# Editing a nanobody against ferrous iron transport protein A

The target, bacterial ferrous iron transport protein A: MSRYRYFPLISAPPERKLRIVEVLGGHGLRKRLFDLGFHKGDEIILDARGLLRGPILVRSVSSDTVVAIGRGIAQKIMVEIISDEE

The starting nanobody, numbered sequentially along its chain: QVQLVESGGGSVQAGGSLRLSCAASGSISSLIAMGWFRQAPGKEREGVAALVVITGYRYYANSVKGRFTVSLDNAKNTVYLQMNSLKPEDTALYYCAAATGLVVNLGSAGSYAYWGQGTQVTVSA

Structure prediction before any mutation:
Amino acid sequence: MSRYRYFPLISAPPERKLRIVEVLGGHGLRKRLFDLGFHKGDEIILDARGLLRGPILVRSVSSDTVVAIGRGIAQKIMVEIISDEE
Amino acid sequence: QVQLVESGGGSVQAGGSLRLSCAASGSISSLIAMGWFRQAPGKEREGVAALVVITGYRYYANSVKGRFTVSLDNAKNTVYLQMNSLKPEDTALYYCAAATGLVVNLGSAGSYAYWGQGTQVTVSA
């Protein structure tokens, strides 16, 4: 089994700090996510309460922002797990 | 294609309660979220509370957590905002909004395509 350095948001462990590494897809998707506050390098948490069905829920680490994201789009947002140790 | 009609605004003294209603009609099967926003004179419109229609997930701005409750009556396609322990700073024009996009920042007005006319809430000291 290969290990991925980063993986789609839809597959991320919930309630862990994640960093947005890359957004796959065209300019339109990137622009919409950027306008909604989703930038490369942003720190987010996948909310466990939205995992069963419907859009997934993502919380900002630094604010009270919560975004509902369609599952197909969540497959195009690549993230990495952030260690809490510094 | 989606029409939103708010009701329930009014005047109360601080510490009082009000319940706002927002009835949705039209092409409502595609709605992802419904939310409440407010705008006081001279201020930007701000998110108050929102609900993800399919899952029932409830979002609240920090300023209203513990005091306000959003809920949905699916049979009536009506979202409610129960506002308790009201403060003078809650005075604003309250709007119902609805989102159909696949990416919705629940507290951001820019994610919502449909808006009601607004209902006034006034809280006296």

All structures and effects on binding described here were predicted by computer, not measured.

## Step 1: Ile54Ala

Computed binding was essentially unaltered by Ile54Ala, in the binder's CDR2 loop. The isoleucine had rested against Gly54 in a target loop, while alanine only grazed that glycine and the neighbouring Pro55. Losing the contact cost little, which suggests it had contributed little. The starting design remained the baseline.

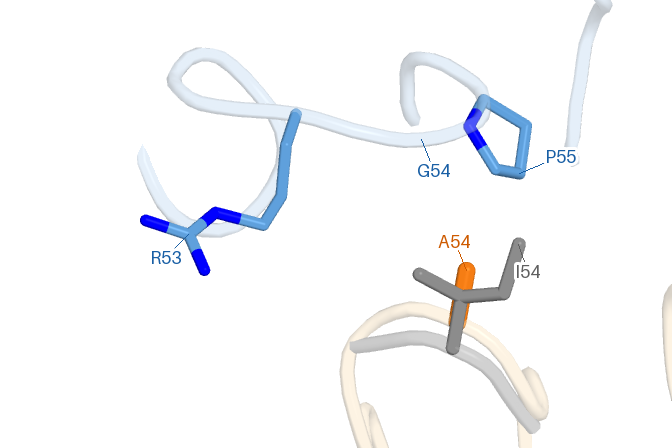
Ile54Ala, with the old side chain in gray, the new one in orange, and target residues Arg53, Gly54 and Pro55 in blue. These views use one predicted model apiece and draw its polar contacts as dashes; the text counts only contacts that most of the models share.

## Step 2: Tyr57Thr

Think of Tyr57Thr, also in CDR2, as a large downgrade to predicted binding. The tyrosine had packed against the target's Arg49, Leu57 and Val66. Threonine is probably too short to cover that patch, though the variant could not be placed reliably on the target. The edit was dropped.

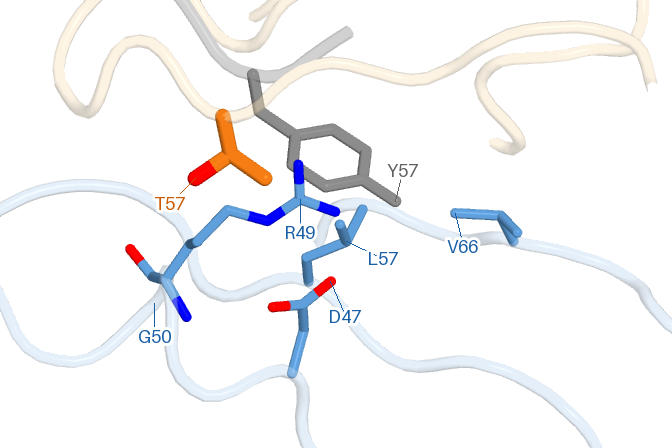
Tyr57Thr beside target residues Arg49, Leu57 and Val66.

## Step 3: Tyr57Gln

With Tyr57Gln, predicted binding moved downward. Glutamine reaches farther than threonine, which may explain the milder loss, but it offers no aromatic face to the target's Arg49, Leu57 and Val66. Its own contacts were uncertain because no dependable bound structure emerged. The baseline kept its tyrosine.

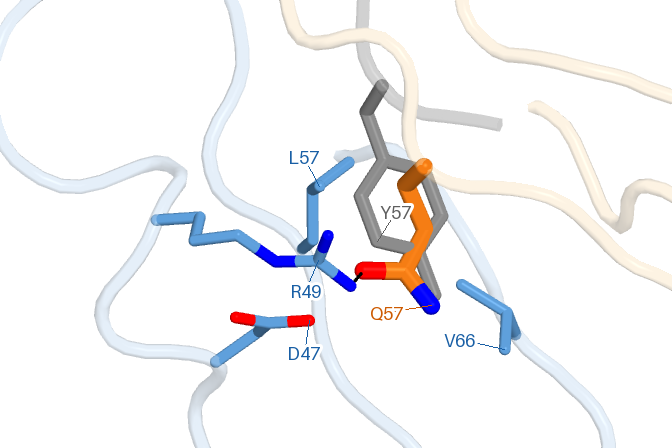
Tyr57Gln with the target's Asp47, Arg49, Leu57 and Val66.

## Step 4: Ser111Arg

The modelled interface for Ser111Arg, in the binder's CDR3, was far worse than the baseline's. Serine had only brushed Leu36 on a target helix. A long, charged arginine may be hard to accommodate beside that hydrophobic residue, but the complex was too uncertain to show a cause. Serine stayed.

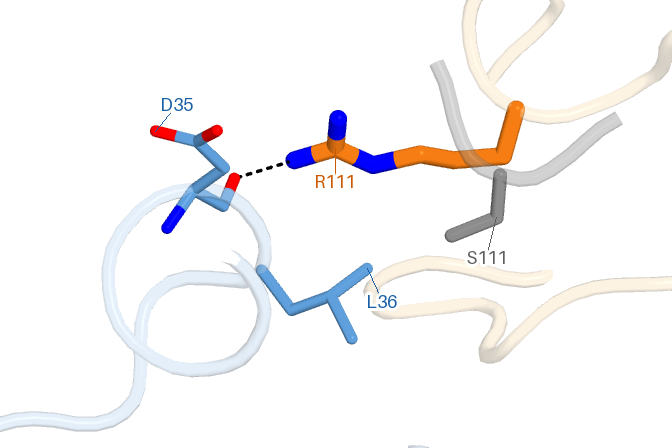
Ser111Arg near target residues Asp35 and Leu36.

## Step 5: Leu106Tyr

Leu106Tyr, within CDR3, was predicted to disfavor binding strongly. The leucine had held Val66 on a target strand in two ways, through packing and through a hydrogen bond between their backbones. With tyrosine, the binder found no convincing placement, perhaps because a rigid ring fits poorly where two backbones lie so close. The edit was discarded.

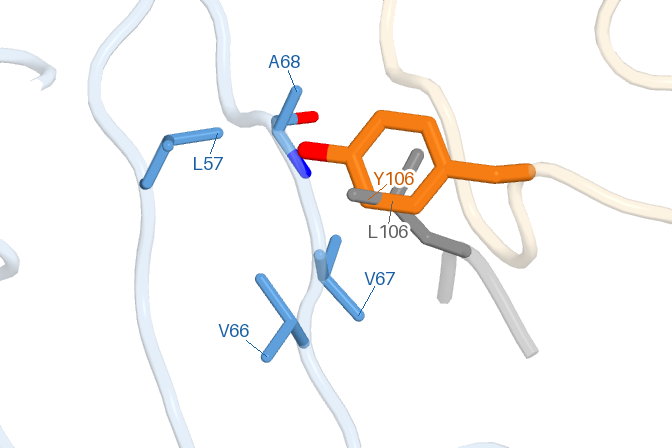
Leu106Tyr with target residues Leu57, Val66, Val67 and Ala68.

## Step 6: Ile54Leu, Leu106Ile and Ser111Leu

Much weaker binding was computed for Ile54Leu, Leu106Ile and Ser111Leu together, and none was kept. The original residues had met the target's Gly54, Val66 and, faintly, Leu36, respectively; the new contacts could not be established. Isoleucine branches next to the backbone and might have disturbed the pairing with target Val66, but any of the three edits could have been responsible.

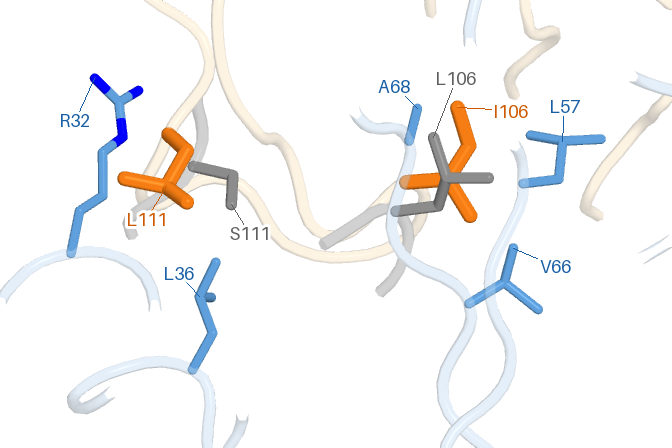
Leu106Ile and Ser111Leu with the target's Arg32, Leu36, Leu57, Val66 and Ala68.

## Step 7: Ile54Trp

Ile54Trp amounted to a downgrade in expected binding and was set aside. Tryptophan lay against both Gly54 and Pro55 of the target, where isoleucine had packed against the glycine alone. The contacts therefore do not explain the loss. Touching more of the target did not by itself improve the prediction.

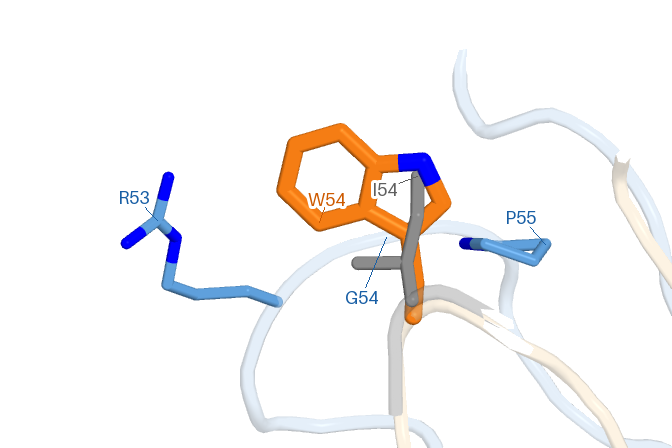
Ile54Trp beside the target's Arg53, Gly54 and Pro55.

## Step 8: Thr55Asp, Tyr57Asp and Leu102Ser

For Thr55Asp and Tyr57Asp in CDR2, combined with Leu102Ser in CDR3, the direction of predicted binding was steeply downward. The binder's Thr55 had skimmed target Arg53 and Gly54, and its Leu102 had packed against target Ile73 while sharing a backbone hydrogen bond with target Gly70.

The variant had no trustworthy bound arrangement. Removing the binder's Tyr57 ring is a plausible cause, given steps 2 and 3, but the effects cannot be separated. The baseline was unchanged.

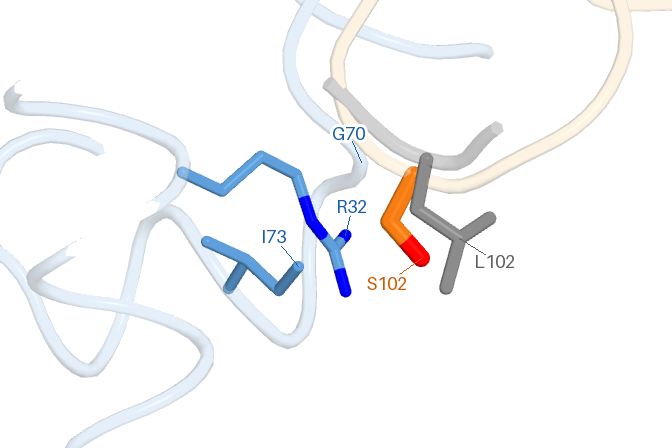
Leu102Ser with target residues Arg32, Gly70 and Ile73.

## Step 9: Leu106Ala

Leu106Ala gave a predicted interface far poorer than the baseline's and was rejected. Alanine could in principle make the same backbone hydrogen bond to target Val66, yet the binder no longer settled into a clear position. Since tyrosine also fared badly here, the site seems to need a side chain of about leucine's size and shape.

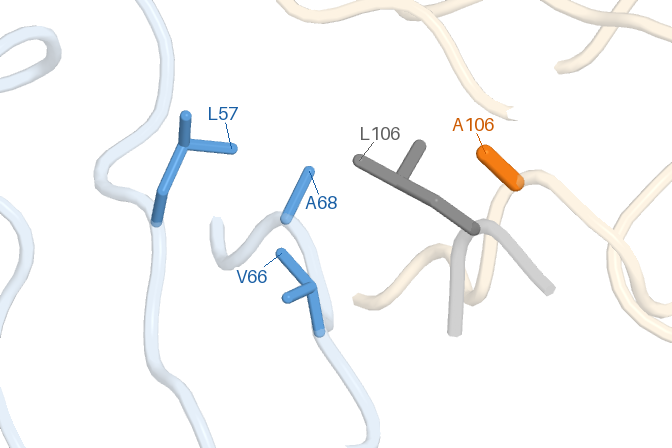
Leu106Ala near the target's Leu57, Val66 and Ala68.

## Step 10: Tyr57Glu

Back in CDR2, Tyr57Glu heavily disfavored modelled binding. Glutamate might seem a natural partner for the target's Arg49, but no reliable complex appeared to support that pairing. The tyrosine had also covered the target's hydrophobic Leu57 and Val66, which a carboxylate would probably suit poorly. Tyrosine was retained.

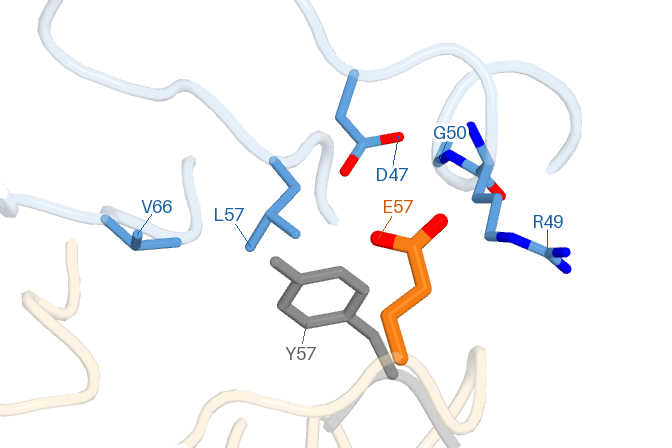
Tyr57Glu with target residues Asp47, Arg49, Leu57 and Val66.

## Step 11: Val103Leu

Tighter binding was computed for Val103Leu in CDR3. Valine had sat in a hydrophobic patch formed by the target's helical Leu33, Leu36 and Ile73 and its strand residue Ile69. Leucine kept those contacts and also reached target Arg32, so its extra carbon probably filled the site more fully.

Next door, the binder's Leu102 shifted its packing from target Ile73 to Gly70. This variant became the baseline.

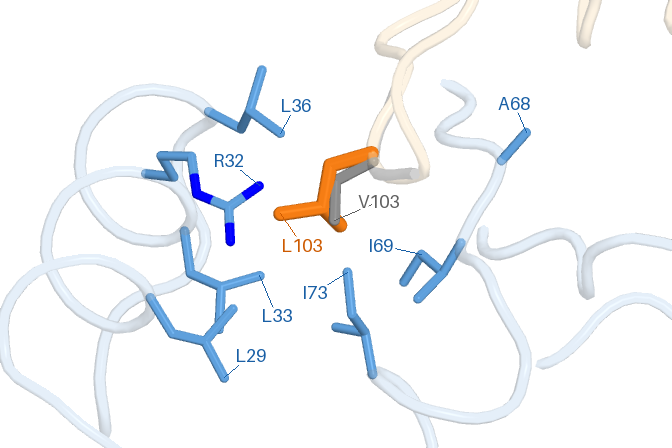
Val103Leu among the target's Arg32, Leu33, Leu36, Ile69 and Ile73.

## Step 12: Thr55Asn

Think of Thr55Asn, in CDR2, as an upgrade to predicted binding. Threonine had made only glancing contact with the target's Arg53 and Pro55, whereas asparagine formed hydrogen bonds to the backbone of both. Its longer reach and amide group appear well matched to this loop's exposed backbone. The binder's Leu102 stopped packing against target Gly70, but the edit was carried forward alongside Val103Leu.

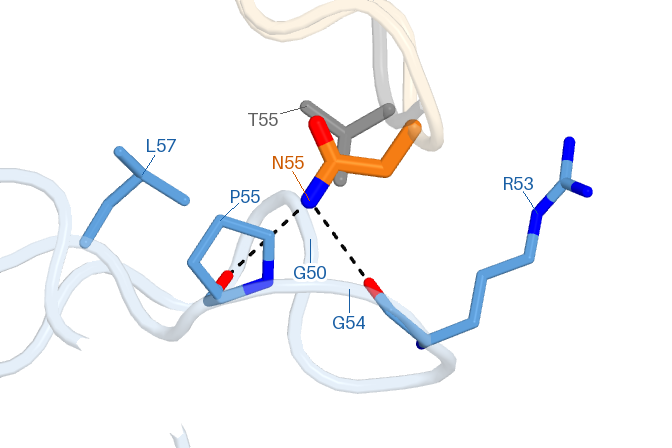
Thr55Asn with target residues Gly50, Arg53, Gly54 and Pro55.

## Step 13: Leu102Gln

With Leu102Gln, predicted binding showed no real movement. The backbone hydrogen bond to target Gly70 survived, and glutamine added packing against the same residue. Elsewhere, the binder's Leu103 regained a contact with target Ile73 that had lapsed, while its Asn55 lost the hydrogen bond to target Pro55. These changes may have offset each other, and the baseline stayed as it was.

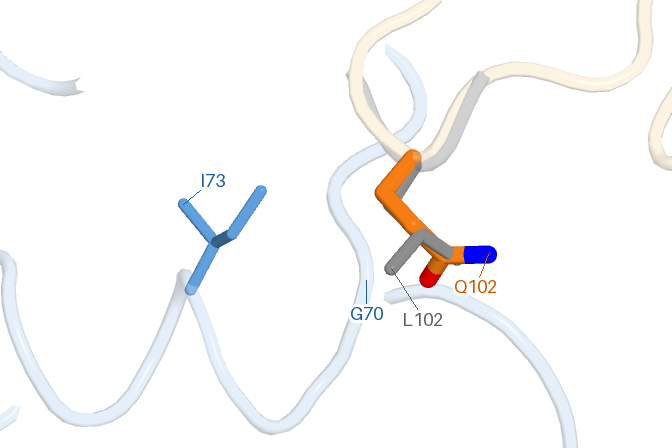
Leu102Gln beside the target's Gly70 and Ile73.

## Step 14: Tyr59Ile

The computed interface for Tyr59Ile, in CDR2, fell far below the baseline's. Both side chains packed against target Val66, and the only contact lost was the hydrogen bond from binder Asn55 to target Pro55. That bond had also vanished in step 13 without a net penalty, so the contacts do not account for a drop this large. The ring's shape may matter, and tyrosine was kept.

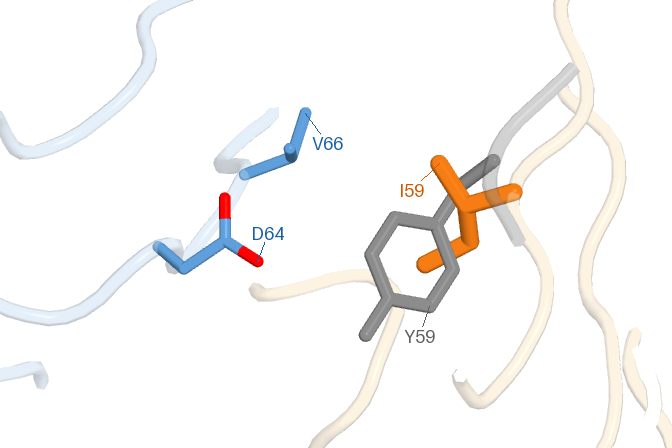
Tyr59Ile with target residues Asp64 and Val66.

## Step 15: Arg58Thr

Arg58Thr, within CDR2, had a roughly neutral influence on predicted binding. Although this position lies between the binder's two sensitive tyrosines, neither arginine nor threonine made a lasting contact with the target, which probably explains the indifference. The edit was not adopted.

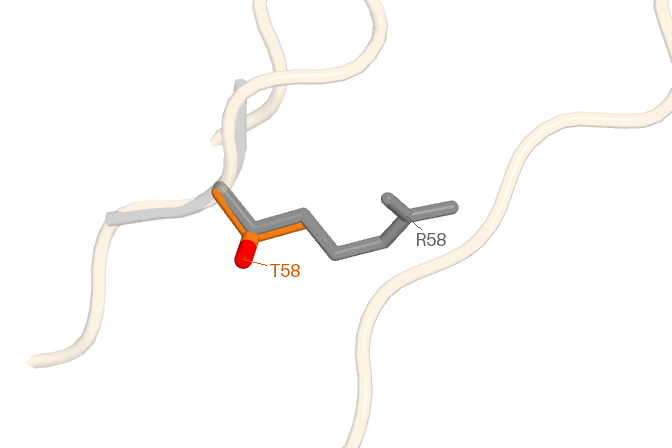
Arg58Thr, with no target residue near enough to be drawn.

## Step 16: Ile28Val, Ile54Glu and Leu102Gln

Computed binding tightened when Ile28Val, Ile54Glu and Leu102Gln were made together. Binder position 28, in CDR1, had no consistent target contact before or after. The binder's Ile54 had by now been packing against target Arg53 and Gly54; glutamate preserved this and added a hydrogen bond from its own backbone to that arginine. Its negative charge may also suit the spot, though no salt bridge was seen.

The binder's Gln102 again kept the backbone bond to target Gly70 and packed against it. That edit had been neutral alone, making Ile54Glu a tempting explanation, but glutamate was never tested separately. All three edits entered the baseline.

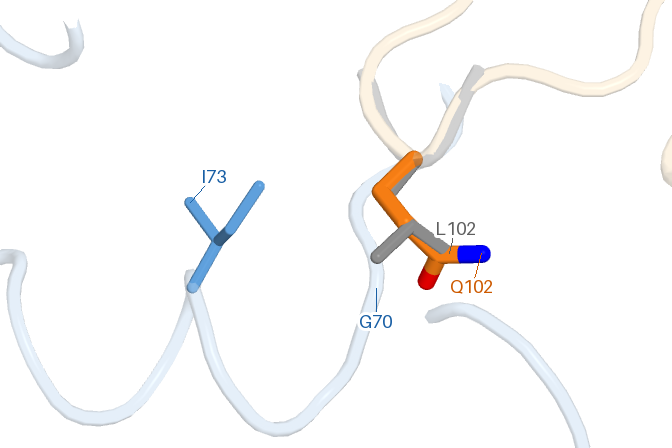
Leu102Gln, one of this step's edits, with target residues Gly70 and Ile73.

## Step 17: Tyr57Leu, Gly101Asp and Ala113Asp

Tyr57Leu in CDR2, with Gly101Asp and Ala113Asp in CDR3, was a downgrade to modelled binding. The new leucine still met the target's Arg49 and Leu57 and picked up its Gly50, but no longer reached its Val66. Where glycine had made no stable contact, binder Asp101 formed a salt bridge with target Arg32. Binder position 113 stayed out of the interface.

Elsewhere, binder Leu106 gained packing against target Ala68. However, the binder's Glu54 and Asn55 stopped packing against target Arg53, and its framework residue Asn62 lost a hydrogen bond to target Asp64. A looser CDR2 may have outweighed the salt bridge, although no single edit can be blamed. All three were dropped.

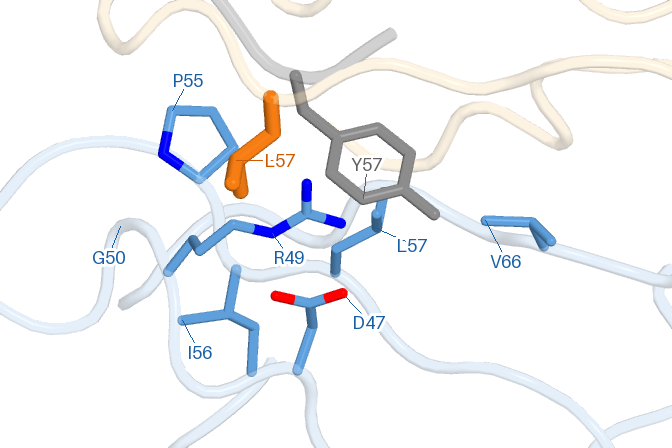
The binder's Tyr57Leu edit with the target's Arg49, Gly50, Leu57 and Val66.

## Step 18: Asn105Ala

For Asn105Ala in CDR3, predicted binding stayed about level. In the starting design, asparagine had hydrogen-bonded to the backbone of target Leu36, but in this baseline it only brushed the target's Leu36, Thr65, Val66 and Val67. Alanine did the same, suggesting that the amide was dispensable. Binder Leu106 also lost its packing against target Val66 at no evident cost. The baseline kept asparagine.

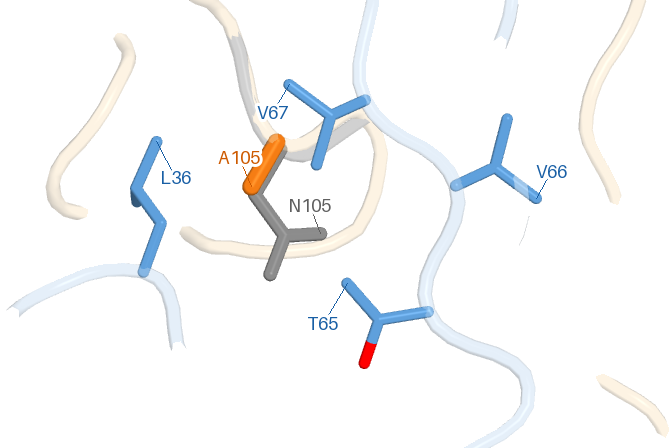
Asn105Ala near target residues Leu36, Thr65, Val66 and Val67.

## The final design

The best design came from step 16 and carried Ile28Val, Ile54Glu, Thr55Asn, Leu102Gln and Val103Leu. Its predicted binding was far better than the starting nanobody's, and its interface was modelled with confidence.

Its sequence: QVQLVESGGGSVQAGGSLRLSCAASGSVSSLIAMGWFRQAPGKEREGVAALVVENGYRYYANSVKGRFTVSLDNAKNTVYLQMNSLKPEDTALYYCAAATGQLVNLGSAGSYAYWGQGTQVTVSA

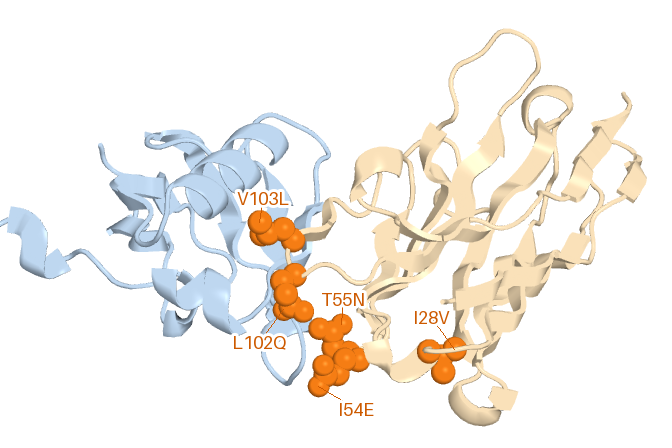
The whole final complex, with the target in pale blue, the binder in pale orange, and side chains that differ from the start as orange spheres.

## What this target wants from a binder

The predictions favor a CDR3 that pairs backbone to backbone with the target, binder positions 102, 104 and 106 bonding to target Gly70, Ala68 and Val66, respectively. Binder position 102 accepted leucine or glutamine, while 106 strongly preferred leucine to alanine or tyrosine. At 103, leucine did better than valine against the target's hydrophobic patch of Leu33, Leu36 and Ile69.

In CDR2, the predictions favor tyrosines at 57 and 59, both against target Val66, with the first also covering target Arg49 and Leu57. Binder Val52 rests on target Pro55, and asparagine at 55 supplies hydrogen bonds to that loop's backbone. Glutamate at binder position 54 fits beside target Arg53, though its support comes only from a combined edit. Binder positions 58 and 105 each tolerated the smaller residue tried.

The predictions argue against replacing either tyrosine with the non-aromatic residues tried, resizing the binder's Leu106, or adding bulk as tryptophan at 54 or arginine at 111. They favor keeping the aromatic contacts and backbone pairing intact while making modest extensions, hydrophobic toward the target's helical patch and polar toward its exposed loop backbone.